Antibody Fv variants against venom peptide HsVx1 isoform X2

The starting design is an antibody Fv whose heavy chain (HC) supplies all the modelled contacts, with none from the light chain (LC). Its target is venom peptide HsVx1 isoform X2 from the pharaoh ant, Monomorium pharaonis. Every structure, and every gain, loss or lack of change described here, is computed rather than measured.

Target sequence: MKSYVYAILFLVYGLAHFATQVQGNCQWGEQIISVGSYNLLSCKLLTCHLGGITTVKECPSLTCSTDEVFVGYTNNAGSEFPDCCPQALCRKRN

Starting design: VH: QVQLPESGPRLVKPSETLSLTCSVSGESISNNLYAWTWIRQHPGKGLEWIGNIHNNGHTYYSPSLKTRLTISIDTSKNQFYLRLNSATAADTAVYYCARIRVLILGPGRYATLMDVWGQGTTVTVSS VL: DIVMTQSPLSLPVTPGEPASISCRSSQSLVDDDGDNYLDWYLQKPGQSPQLLIYLASNRASGVPDRFSGSGSGTYFTLKISRVEAEDVGVYYCMQDDGALPTFGQGTKVEIK

Predicted starting complex, target first:
């Protein structure tokens, strides 16, 4: 039991280490985070990609077309990205 | 090294607007690792949180100040600002700006820490 | 609002002795994953506050290991194993759920 467990832990450690090199961990300040997506404050989505590359998605700019009048924003506090993004409420002139 | 000097008028008359600037050096205010905050300390009293701002302009305000409060950011100047309208003597305090560091605890989980503070500026609201 | 209550409010100490400060919250600060959103700050005389402890028990960068934090839920403790002269100042606990931080009243630590 113990020797079998150590052999499994050694193999898992080796595979995890190799997978980490291939997939990459990402640096977030002083932290190391794994591949995946993380919701941040103010409705941003941090993604750690394979190869250790990070991206941050933000909500799109809020605009109305020239034929429309701006009448407000949606309130989506408490949701996760992208559902937390405010959207412009626009109304056609007439 | 990151520094956050506060600046603005030290004397404000009642009913006027209290306006302060936090100038960030040694770090980009656009860095997604961070958010930015204002805190104040009344004479002989403890600390009171005022509000936060993120690099995308989103703000969170103390409910007790929300109706008079505006926090704004100018990423091109590496600065963020405090405006508190209709000042009264109760707004007399030392005002601090601070950096909030965002820690990842897991998917959908994070912690926020005020890990760097400015030196503080005293604002007196008096006739 | 979450009310943070510190005890004692004043703590005279002799250098080399231990010190202990408590903090109680009016609501639980632990989340479903066991993390406690409680931080400790020190404001030395004439200085701005500095972060000491975050998430109840983690020392911030550069903070000496004589400082330790413990507790969970609604009751938290900051301990200094051997107080040094540079440790004088006002200690604040703070809850920070990312939306509405609130501070304790402060505990003034000073040399007897």

Numbering is sequential along each chain, and HC marks binder residues. CDR-H1 lies against target W28 and G29, while CDR-H2 meets target L41, S42 and K44. In CDR-H3, HC R101 forms a salt bridge with target E30, HC I104 packs against target W28, I33, Y38 and L40, and HC Y110 rests on target L40 and L41. Each round mutates the current lead, initially this design, and is compared with it.

Round 1. HC L33Y replaces a leucine lying against target W28 and G29, and HC N56D replaces an asparagine that hydrogen-bonds to target S42 and packs against K44. The pair is predicted to be deleterious and is dropped. No reliable binding pose emerges, so the cause is uncertain. Aspartate lacks the amide hydrogens of asparagine, which could matter for bonding to the target backbone.

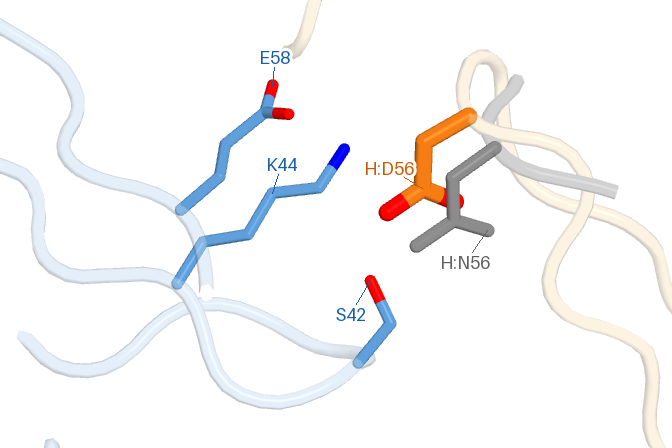
HC N56D beside target S42, K44 and E58, with the old side chain in gray, the new one in orange and the target residues in blue. Here and below, any dashes link polar atoms that lie close in one sampled model; a bond that most other predictions lack is treated as absent in the text.

Round 2. HC L33Y is made alone, again at the contact with target W28 and G29. Its effect is predicted to be neutral, and the lead is unchanged. Tyrosine covers the same residues as leucine, although HC V102 loses a backbone hydrogen bond to target W28. This tolerance points to HC N56D as the likely liability in round 1.

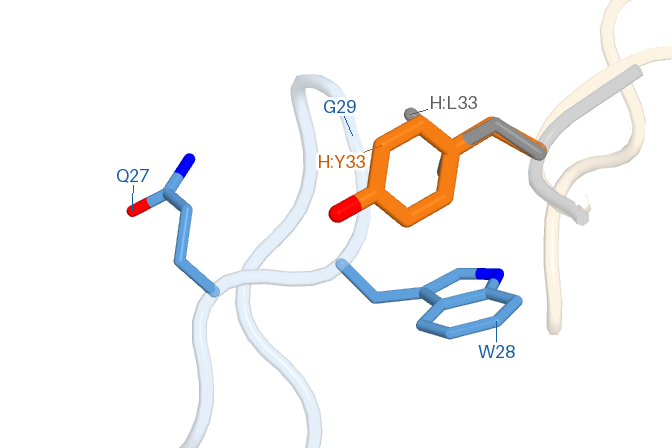
HC L33Y with target Q27, W28 and G29.

Round 3. HC R101V, V102D and L103T alter consecutive CDR-H3 residues that respectively pair with target E30, bond through the backbone to W28 and pack against Q31. Together they are predicted to destabilize the complex, and none is kept. The variant cannot be placed with confidence. Trading a positive charge for a negative one near target E30 is a plausible cause, but the individual effects are unresolved.

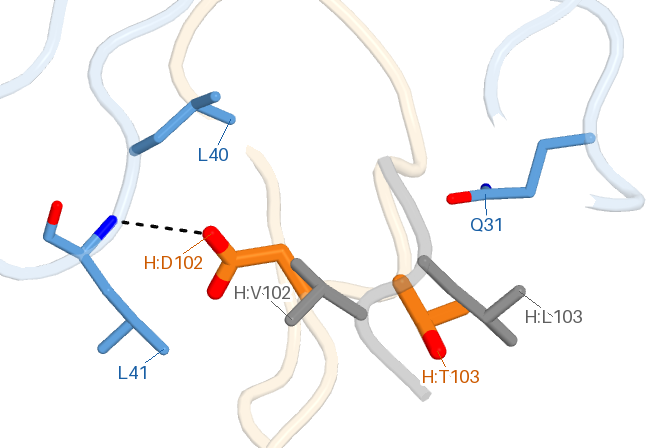
HC V102D and L103T with target Q31, L40 and L41.

Round 4. HC L33Y, at target W28 and G29, is combined with HC H58Y and I100V. The histidine packs against target S42 and bonds to its backbone, while the isoleucine has no persistent target contact. This variant is expected to be a much stronger binder and becomes the current lead. HC Y58 packs against target S42, C43 and A77 and hydrogen-bonds to the backbone of A77 and C84. Nearby, HC Y60 gains packing and a hydrogen bond at target L41. The longer reach of tyrosine at HC 58 is the likeliest explanation, although that mutation is not isolated.

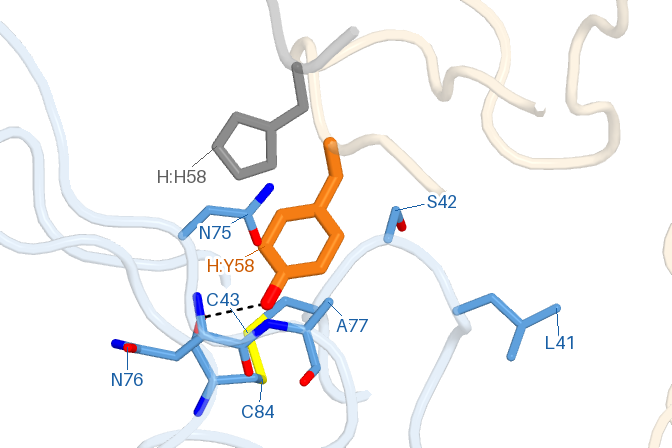
HC H58Y with target L41, S42, C43, A77 and C84.

Round 5. HC Y58Q, T59I and Y60W rewrite the end of CDR-H2. The tyrosines bond to the target backbone, HC Y58 at A77 and C84 and HC Y60 at L41, whereas the threonine only grazes target N75. The set is predicted to be strongly deleterious and is discarded. No dependable pose is found. Losing both tyrosines may remove a useful combination of flat packing surfaces and well-placed hydroxyls.

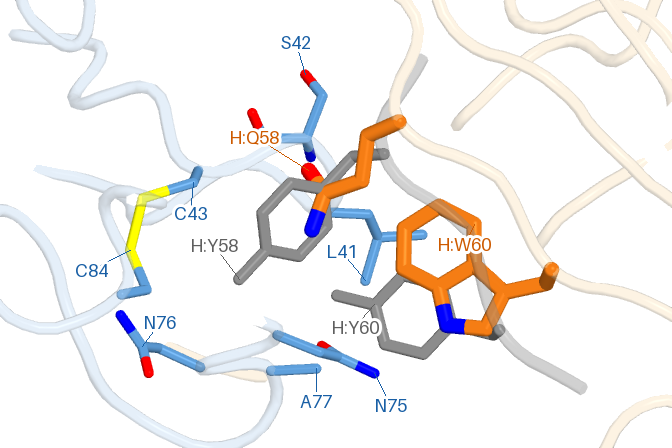
HC Y58Q and Y60W with target L41, S42, C43, A77 and C84.

Round 6. HC Y33I, Y60K and L103Y change one residue in each HC loop, at the contacts with target W28 and G29, L41 and A77, and Q31, respectively. A much weaker binder is expected, so the lead stands. The binding mode is left undefined. Lysine seems a poor substitute for a ring against target L41, but any of the mutations could contribute.

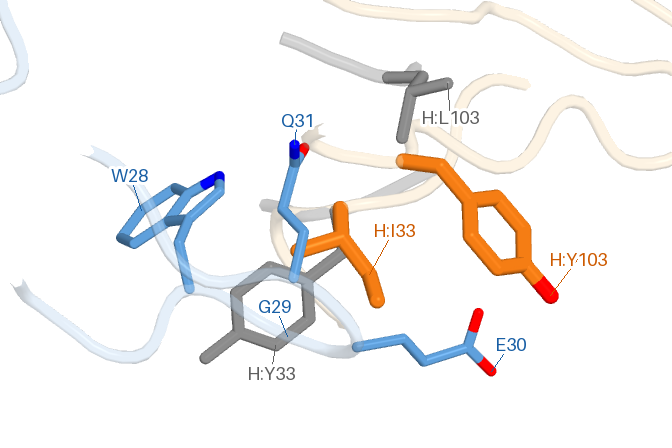
HC Y33I and L103Y, with the variant overlaid on the earlier pose, beside target W28, G29, E30 and Q31.

Round 7. HC I104M replaces the isoleucine that packs against target W28, I33 and Y38 and bonds through its backbone to Q31. The mutation is predicted to destabilize the complex and is not adopted. Methionine keeps these contacts and adds packing against target Q31 and L40, while HC L103 loses touch with target Q31. The contacts offer no clear explanation, and wider contact alone does not ensure a better prediction.

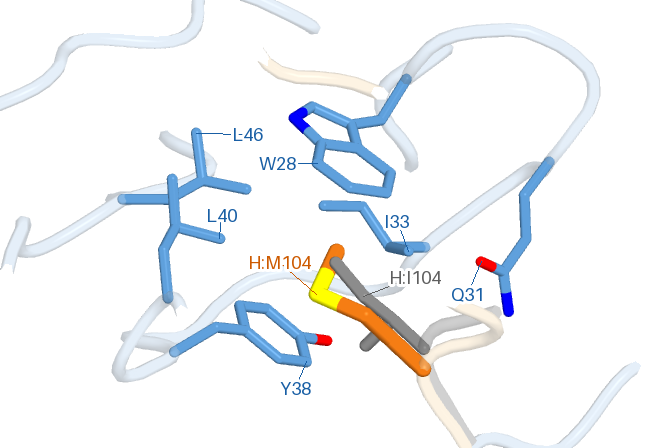
HC I104M with target W28, Q31, I33, Y38 and L40.

Round 8. HC Y58H, V100A and R101K act on the tyrosine reaching target A77 and C84, a valine without steady target contact, and the arginine paired with target E30. The combination is predicted to be deleterious, leaving the lead in place. Lysine preserves the salt bridge, but histidine touches only target S42, and HC L103 loses its packing against target Q31. The shorter reach at HC 58 probably contributes, in keeping with round 4.

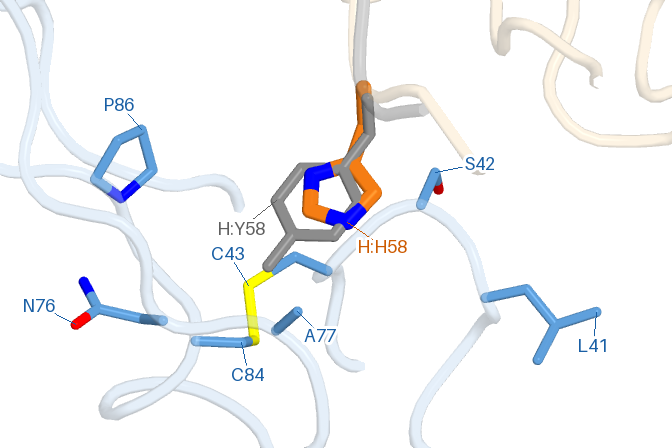
HC Y58H with target S42, C43, A77, C84 and P86.

Round 9. HC Y34P replaces a CDR-H1 tyrosine that only brushes target E30. The change is predicted to destabilize the complex severely and is rejected. No credible pose results. Since little direct contact is at stake, proline may distort the loop, or the lost ring may have supported neighboring binder residues.

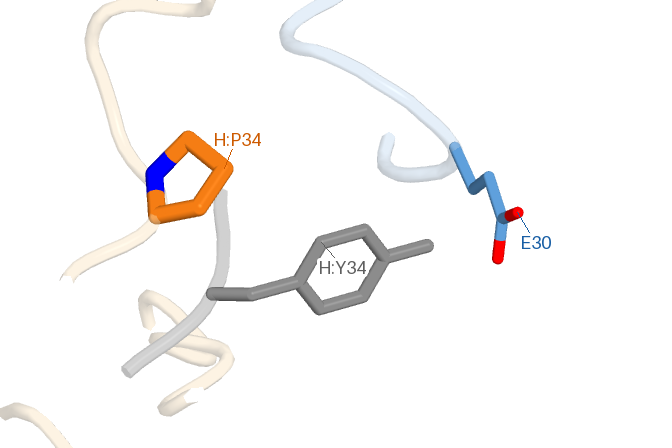
HC Y34P with target E30.

Round 10. HC H54Y replaces a histidine packed against target L41 and S42. It is predicted to be beneficial, and the variant becomes the current lead. Tyrosine touches the same residues, so no new partner accounts for the gain. Its larger, more hydrophobic ring may cover target L41 more effectively.

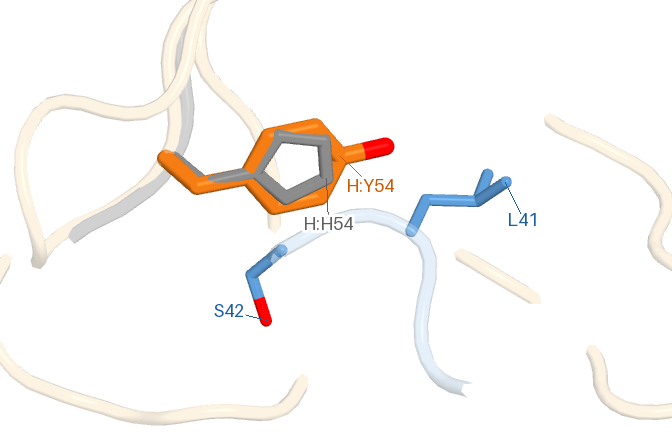
HC H54Y with target L41 and S42.

Round 11. HC I104M is made on the updated lead, where isoleucine still contacts target W28, Q31, I33 and Y38. This time a much weaker binder is expected, and the isoleucine stays. The model yields no trustworthy pose. Flexible methionine may hold the loop less firmly than branched isoleucine, at least in the backgrounds tried so far.

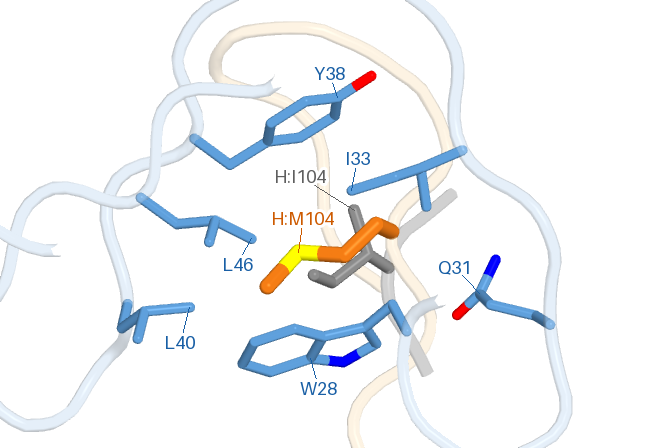
HC I104M with target W28, Q31, I33, Y38 and L40.

Round 12. HC N55D, replacing an asparagine hydrogen-bonded to target K44, accompanies HC I104M at the patch around target W28, I33 and Y38. The pair is predicted to stabilize the complex, and both mutations enter the current lead. Aspartate forms a salt bridge with target K44, while methionine retains the isoleucine contacts. HC N32 trades its hydrogen bond to target K44 for one to W28, HC V102 gains packing against target W28, and HC Y58 loses its bond to target A77. Only HC N55D separates this variant from round 11, so the charge pair probably drives the gain. Whether methionine helps here or is merely tolerated remains open.

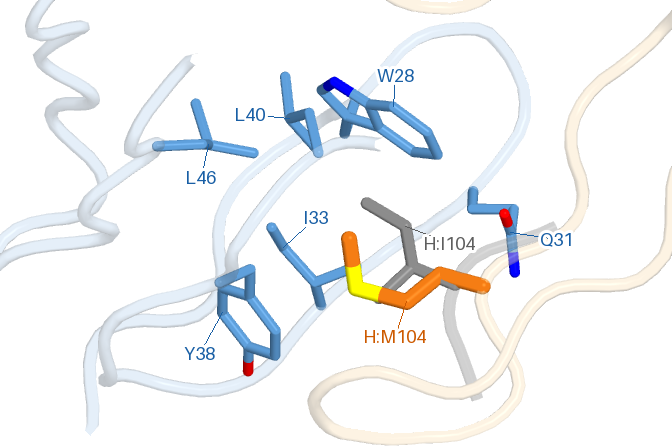
HC I104M with target W28, Q31, I33, Y38 and L46.

Round 13. HC D55E lengthens the acid paired with target K44. HC Y110L replaces a ring that packs along target N39, L40 and L41 and bonds to the N39 backbone. These mutations are predicted to be strongly deleterious and are not retained. The pose shifts, and glutamate keeps the salt bridge, but leucine reaches only target L41. Loss of the tyrosine ring and hydroxyl is the more evident cause, though the longer acid may contribute to the shift.

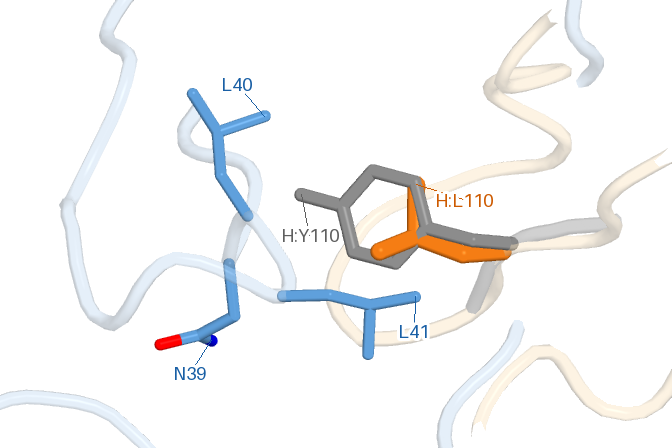
HC Y110L with target N39, L40 and L41, with the old binder overlaid on the new pose.

Round 14. HC Y54N, Y58F and V102I are made together. HC Y54 covers target L41 and S42, and HC V102 touches target W28. HC Y58 packs against target S42, C43, N75 and P86 and bonds to the C84 backbone. The variant is expected to be a much weaker binder, and the lead holds. Asparagine loses target L41, while phenylalanine packs against target S42, C43 and A77 but has no hydroxyl to bond with C84. Isoleucine adds contact with target L41, and HC Y110 loses target L40. The tyrosine replacements probably outweigh the added packing, though their shares cannot be separated.

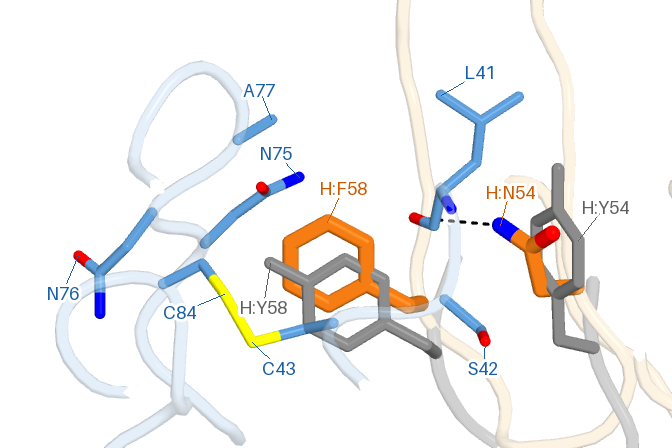
HC Y54N and Y58F with target L41, S42, C43, N75, A77 and C84.

Round 15. HC Y33S shrinks the side chain lying over target W28 and G29. Serine is predicted to destabilize the complex and is not carried forward. It still touches target W28 but no longer reaches G29. Given that leucine and tyrosine fare alike in round 2, this position appears to need bulk more than aromaticity.

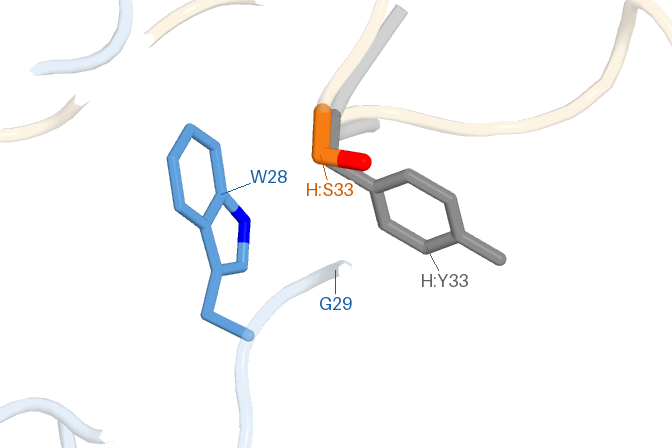
HC Y33S with target W28 and G29.

Round 16. HC D55Y replaces the partner of target K44, and HC M104Y replaces the methionine against target W28, I33 and Y38. The pair is predicted to be strongly deleterious and is set aside. No convincing pose is obtained. Tyrosine cannot form the salt bridge at HC 55, and a rigid ring at HC 104 may crowd the hydrophobic patch.

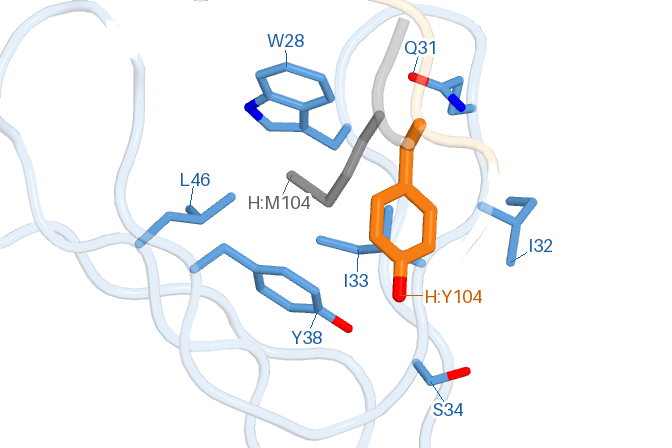
HC M104Y, with the variant overlaid on the earlier pose, beside target W28, Q31, I33 and Y38.

The best design overall comes from round 12 and carries HC L33Y, H54Y, N55D, H58Y, I100V and I104M, with the LC unchanged. It is expected to be a much stronger binder than the starting design, although confidence in its modelled interface is only moderate.

Final design: VH: QVQLPESGPRLVKPSETLSLTCSVSGESISNNYYAWTWIRQHPGKGLEWIGNIYDNGYTYYSPSLKTRLTISIDTSKNQFYLRLNSATAADTAVYYCARVRVLMLGPGRYATLMDVWGQGTTVTVSS VL: DIVMTQSPLSLPVTPGEPASISCRSSQSLVDDDGDNYLDWYLQKPGQSPQLLIYLASNRASGVPDRFSGSGSGTYFTLKISRVEAEDVGVYYCMQDDGALPTFGQGTKVEIK

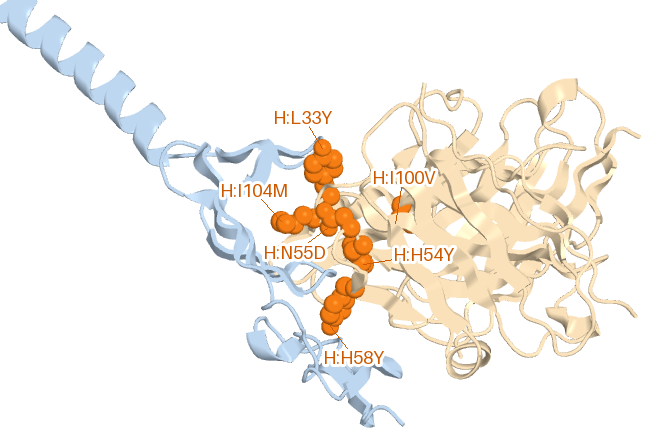
The whole final complex, with the target in pale blue, the binder in pale orange and the side chains that differ from the start as orange spheres.

Along target N39 to C43 and toward C84, the predictions favor tyrosines at HC 54, 58, 60 and 110. All offer rings for packing, and the last three also hydrogen-bond to the target backbone. They favor aspartate at HC 55 opposite target K44, a neutral amide at HC 56 beside target S42, and a positive charge at HC 101 opposite target E30. Around target W28, they favor a bulky residue at HC 33 and a nonaromatic hydrophobic one at HC 104, where methionine appears in an improved design only alongside HC D55.

The predictions disfavor serine at HC 33, proline at HC 34 and, by inference, aspartate at HC 56. They also weigh against replacing the interface tyrosines in CDR-H2 and CDR-H3 or removing either salt bridge, although this evidence comes from combined mutations.